Variants of a minibinder against auxilin

The target is the C2 tensin-type domain of bovine auxilin.

Target sequence: FKPLTIKSITVSPVPFFNKQRNGCRPYCDVLIGETKIYTTCADFERMKEYRVQDGKIFIPLSITVQGDVVVSMYHLRSTIGSRLQAKVTNTQIFQLQFHTGFIPLDTTVLKFTKPELDACDVPEKYPQLFQVTLDVELQ

Starting binder sequence: SRRARDVARMRAFMRRNKRRGGSLTLAEVEAIRDEGARYLAENGLTTYKLYSAFLRLVRKLRAIARAR

Co-folded model of the target and the binder:
């Protein structure tokens, strides 16, 4: 099967995962099979926070994949842990899966609506018409 | 139509194995994954959405089997 490049991921509208319930601080993991091949996760301070008024989350990826692909998005949190030290944790926003061999050769966009996503367990954290799109290019 | 019947058979396969969830071992879940992927490919049911739905089921079945 031909490799596929995920050029970017767009999430719209912005989901409500921060304490103010008006945005999130997201990162993506990309897996082939069970193996994580890519992450956009960095130090908490370097990660961008998106707010509802931003309209969408747009993250360039430019990662080439083949086979069983999983894309997961997480919200980063910083909390006060034991001994009053900052502790960074995460909460999953969604997970999607596809196989590159099942994508038509002229496809440029993969779209997933909320029923087509996993790990969306808390309905009040997601806006109406929540969707995820991947801009793709088959090689 | 033939395509509609083949999709219905795939969805029935998925429902049967969803009902078995608590009784499946990890080995049985992987066999189900291989069988379903083969059926989709052999019958030309090559849309990313149907395959994605199937993989979501397989992921849930694995989680149940691992928790045992």
């Amino acid at each position: 099967f031909k490799p596929l490049t995920i050029k970017s991921i767009t999430v719209s509208p912005v989901p409500f995962f921060n304490k103010q319930r008006n945005g999130c601080r997201p990162y993506c993991d990309v897996l082939i099979g069970e193996t994580k091949i890519y992450t956009t996760c960095a130090d908490f301070e370097r990660m961008k926070e998106y707010r509802v008024q931003d309209g969408k989350i747009f993250i360039p990826l430019s990662i080439t994949v083949q086979g069983d692909v999983v894309v997961s998005m997480y919200h980063l949190r910083s909390t006060i842990g034991s001994r009053l030290q900052a502790k960074v944790t995460n909460t999953q926003i969604f997970q999607l899966q596809f196989h590159t061999g099942f994508i038509p050769l002229d496809t440029t966009v993969l779209k997933f609506t909320k029923p087509e996503l996993d790990a969306c367990d808390v309905p009040e954290k997601y806006p109406q018409l929540f969707q995820v799109t991947l801009d793709v290019e088959l090689q | 139509s033939r395509r509609a019947r083949d999709v219905a058979r795939m969805r029935a396969f998925m429902r049967r194995n969803k009902r078995r969830g608590g009784s499946l071992t990890l080995a049985e879940v992987e066999a189900i994954r291989d069988e379903g992927a083969r059926y989709l490919a052999e019958n030309g049911l090559t849309t990313y959405k149907l395959y994605s739905a199937f993989l979501r089921l397989v992921r849930k079945l694995r989680a149940i089997a691992r928790a045992r």

All structures and changes in binding described here were predicted by a model, and none was measured.

1. The first variant carried Leu55→Ser, replacing a leucine in the binder's third helix that lay against target Gln97. It was predicted to roughly match its parent, the starting design, and was not kept. The serine only grazed target Asp68 and Gln97, but binder Arg56 gained hydrogen bonds to target Gln97 and Glu116, which may have offset the lost packing.

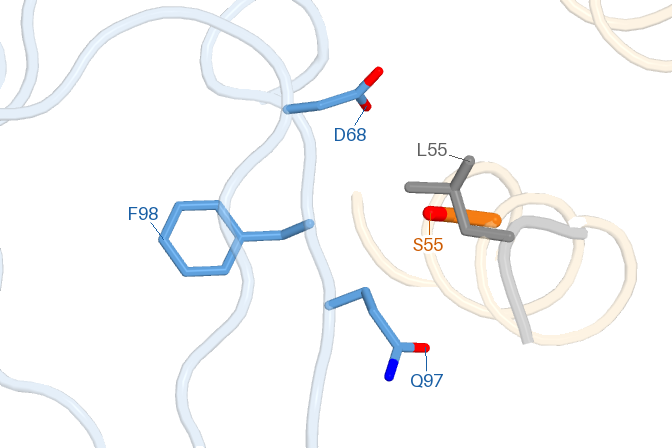
Leu55→Ser, with the old side chain in gray, the new one in orange, and target Asp68, Gln97 and Phe98 in blue. Each close-up shows one of several predicted models, with close polar atoms joined by dashes; only those that persist from model to model count as bonds in the text.

2. The same leucine, beside target Gln97, was changed by Leu55→Thr. Weaker predicted binding followed, and the parent stayed. The model could not place this variant reliably, so no contacts explain why threonine fared worse than serine.

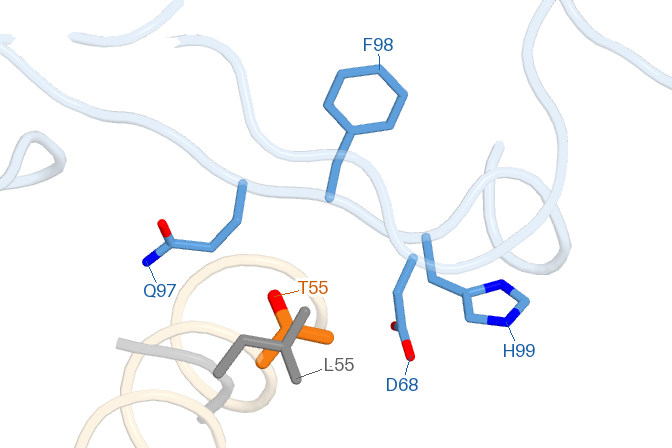
Leu55→Thr, with target Asp68, Gln97, Phe98 and His99.

3. Tyr48→Leu replaced a third-helix tyrosine that rested on target Leu110 and Phe112 and hydrogen-bonded to the target backbone at Phe102 and Lys111. Applied to the parent, it disfavored modelled binding and was dropped. No dependable pose emerged, though leucine plausibly lacked the reach and hydrogen-bonding ability of the tyrosine side chain.

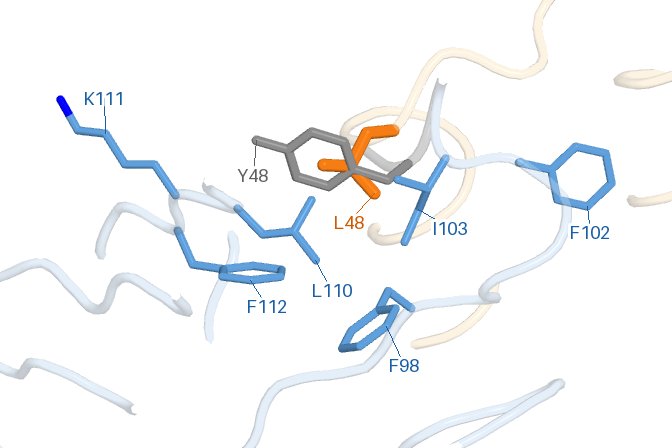
Tyr48→Leu, with target residues including Phe102, Leu110, Lys111 and Phe112.

4. Leu55→Gln put a polar amide where leucine had met target Gln97. Predicted binding worsened slightly, so leucine remained. The pose was again uncertain, and since serine had been tolerated, loss of hydrophobicity alone could not account for the results at this position.

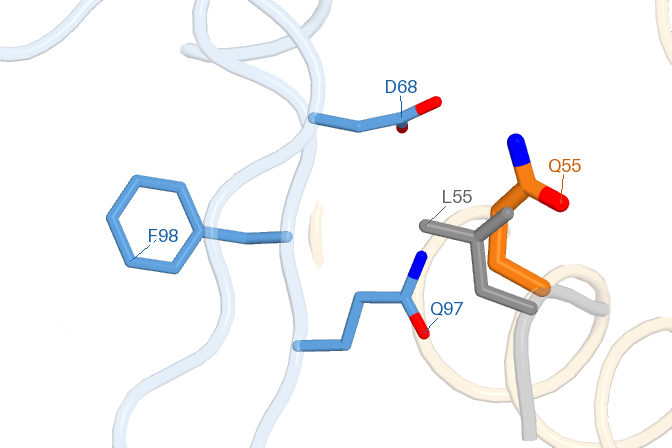
Leu55→Gln, with target Asp68, Gln97 and Phe98.

5. Ala37→Met/Thr46→Asn altered a second-helix alanine that just brushed target Phe102 and a loop threonine that leaned on the same residue. In the prediction the pair stood about level with the parent, and it was not adopted. Met37 reached target His99 and Phe102, while Asn46 lay against target Pro104. Binder Tyr48 and Tyr51 lost their packing against target Phe112 and His99, respectively, so gains and losses may have cancelled.

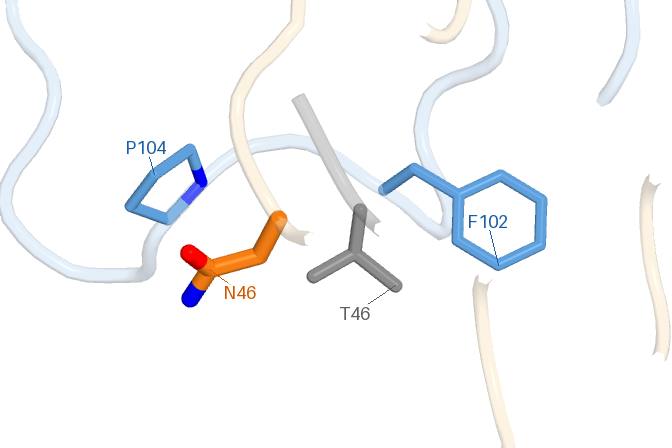
Thr46→Asn, with target Phe102 and Pro104.

6. The binder was changed by Ala37→Met/Tyr51→Val, replacing the alanine at the edge of target Phe102 and a third-helix tyrosine that covered target His99 and Phe102. A large enhancement of predicted binding followed, and this variant became the parent. Met37 now covered both target residues, Val51 kept contact with Phe102, and binder Tyr48 gained target Ile103. The smaller valine may have left room for the flexible methionine to settle against the two rings, but neither change was tested alone, so the credit belongs to the pair.

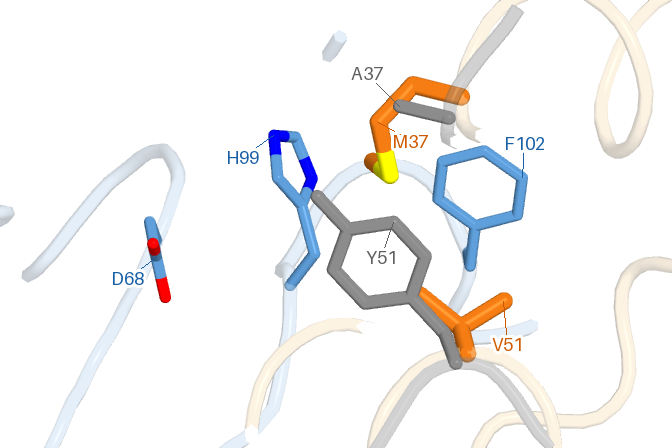
Ala37→Met/Tyr51→Val, with target Asp68, His99 and Phe102.

7. Thr47→Asp changed a binder loop residue with no lasting contact to the target. It favored computed binding and was carried forward. The aspartate made no steady contact either, although binder Lys49 gained a hydrogen bond to the backbone of target Lys111 and binder Thr46 loosened from target Phe102. Aspartate often stabilizes the start of a helix and might have done so for the third helix, but the contacts do not establish a cause.

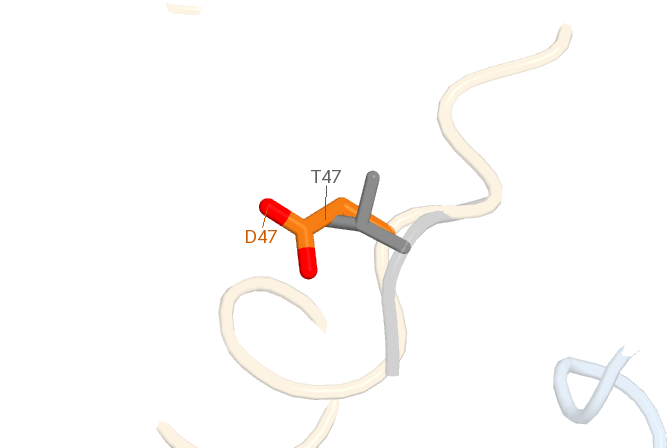
Thr47→Asp, with no target residue near enough to be drawn.

8. Gly21→Ala/Arg33→Tyr replaced a first-helix glycine outside the interface and a second-helix arginine that, in this parent, only skimmed target Asp68 and His99. Predicted binding held, and the parent was retained. Tyr33 lay against target Asp68 and hydrogen-bonded to it. The binder also lost hydrogen bonds to the target backbone at Lys111 and Leu117, perhaps making this an even trade.

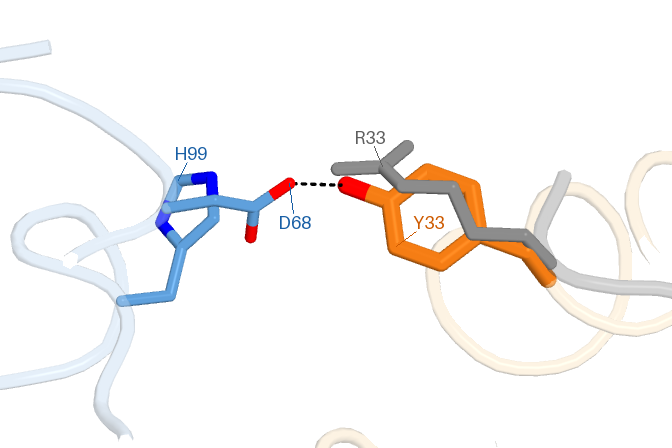
Arg33→Tyr, with target Asp68 and His99.

9. Tyr48→Val/Lys60→Tyr altered two third-helix residues. The tyrosine had touched target Ile103, Leu110 and Phe112 and bonded to the Lys111 backbone, and the lysine had formed a salt bridge with target Asp118. The variant was predicted to fall far short of the parent and was discarded. Val48 retained only target Phe112, Tyr60 found no stable partner, and binder Lys49 lost its salt bridge to target Glu116. Reduced packing and lost charge pairing probably both mattered, though their shares could not be separated.

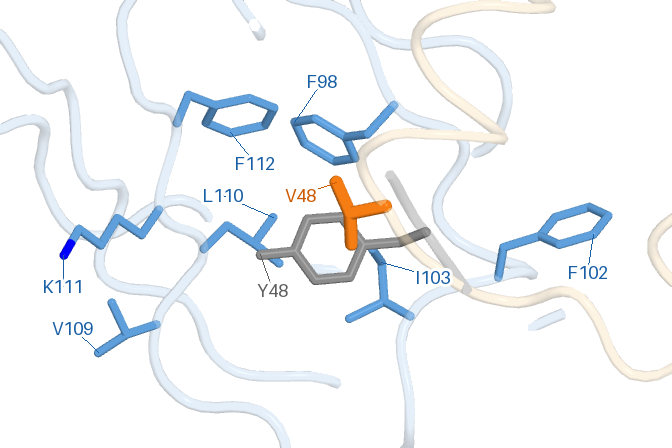
Tyr48→Val, with target residues including Ile103, Leu110, Lys111 and Phe112.

10. Lys49→Arg exchanged a third-helix lysine that lay along target Glu116, paired with its charge and hydrogen-bonded to the backbone of target Lys111. There was essentially no net effect on modelled binding, and lysine stayed. Arginine reproduced the same contacts, suggesting that either long, positive side chain suited this acidic spot.

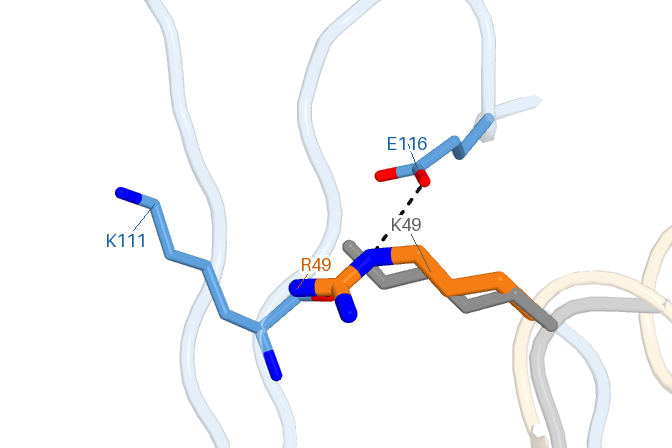
Lys49→Arg, with target Lys111 and Glu116.

11. Thr46→Asn, now made alone, replaced the loop threonine, which by this stage scarcely reached target Phe102. Applied to the parent, it favored predicted binding and was kept. Asn46 nestled against target Phe102 and Pro104, and binder Ala41 also met Phe102, suggesting a closer fit around this target loop. The same change had brought no net gain as part of variant 5, so its value probably depended on the surrounding binder residues.

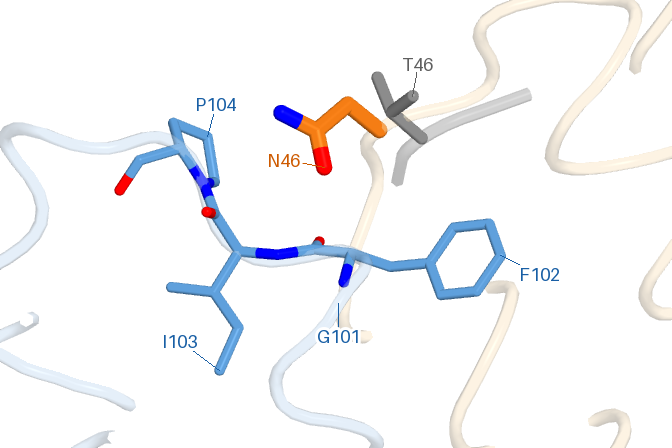
Thr46→Asn, with target Gly101, Phe102, Ile103 and Pro104.

12. Ser52→His/Arg56→His placed two rings on the third helix. The serine had hydrogen-bonded to the backbone of target Gln97, while the arginine had stretched over target Glu116 and Asp118, forming a salt bridge with the latter and a hydrogen bond to the Leu117 backbone. Computed binding worsened sharply, and neither change was kept. His52 touched target Leu96 and Phe112 and bonded to the target backbone at Gln97 and Glu116, and His56 bonded to target Gln97 and Asp118. These contacts apparently could not compensate: histidine is mostly uncharged, so the lost salt bridge may have been costly, as may the added bulk at position 52.

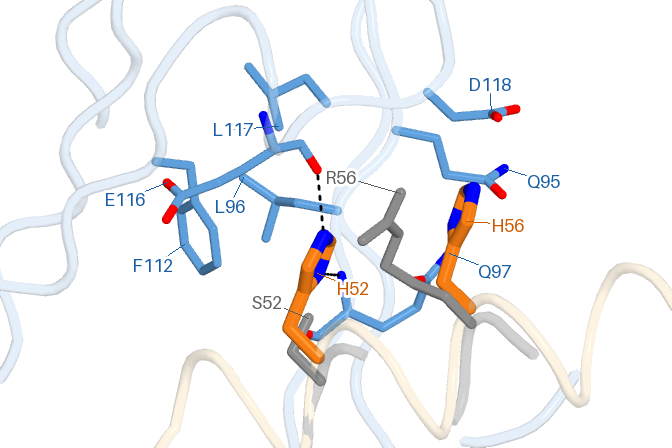
Ser52→His/Arg56→His, with target residues including Leu96, Gln97, Phe112, Glu116 and Asp118.

13. Tyr48→Leu/Lys49→Arg replaced the tyrosine that contacted target Leu110, Lys111 and Phe112 and the lysine paired with target Glu116. The variant greatly underperformed the parent in the prediction and was set aside. Leu48 kept both hydrophobic contacts but lost the hydrogen bond to the target's Lys111 backbone, and Arg49 lay against target Pro115 and Glu116 without a salt bridge. Leucine was the likelier cause, since on earlier parents it had hurt by itself whereas arginine had been neutral.

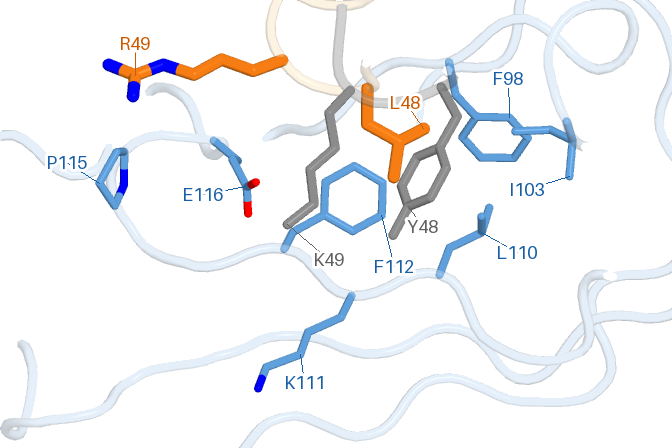
Tyr48→Leu/Lys49→Arg, with target residues including Leu110, Lys111, Phe112, Pro115 and Glu116.

14. The binder was changed by Gly21→Ala/Arg68→Gln, in its first helix and at its C-terminus, where neither residue had a persistent target contact. Predicted binding was about unchanged, and the parent stood. The new residues also stayed off the interface, which likely explains the lack of effect.

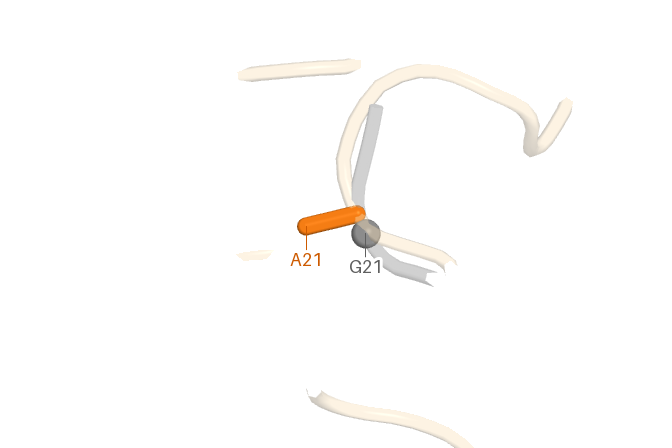
Gly21→Ala, with no target residue close enough to show.

The best design overall was variant 11, which carried Ala37→Met/Thr46→Asn/Thr47→Asp/Tyr51→Val. It was predicted to bind far better than the start, with a confidently modelled interface.

Final binder sequence: SRRARDVARMRAFMRRNKRRGGSLTLAEVEAIRDEGMRYLAENGLNDYKLVSAFLRLVRKLRAIARAR

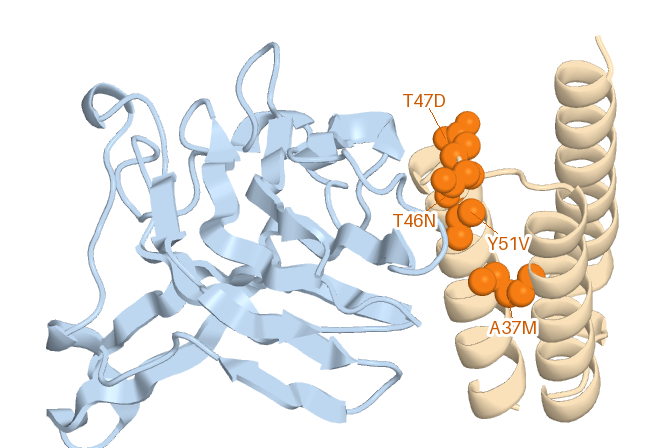
The final complex, with the target in pale blue, the binder in pale orange and the side chains that differ from the start as orange spheres.

The predictions favor a binder that fits closely around target His99, Phe102 and Pro104. Methionine at binder position 37 together with valine at 51 supplied a nonpolar surface there, alongside Leu40 and Ala41. In that setting the binder's loop did better with aspartate at 47, despite its lack of steady contact, and then asparagine at 46.

Along the third helix, the predictions favor tyrosine at 48, which both covered target Leu110 and Phe112 and bonded to the Lys111 backbone. Beside target Gln97, they support retaining a small serine at 52 and leucine at 55, where serine was also tolerated. Facing the target's acidic Glu116 and Asp118, they favor long, positive side chains: lysine or arginine at 49, arginine at 56 and lysine at 60. They argue against smaller aliphatic residues at 48, threonine or, more mildly, glutamine at 55, and paired histidines at 52 and 56.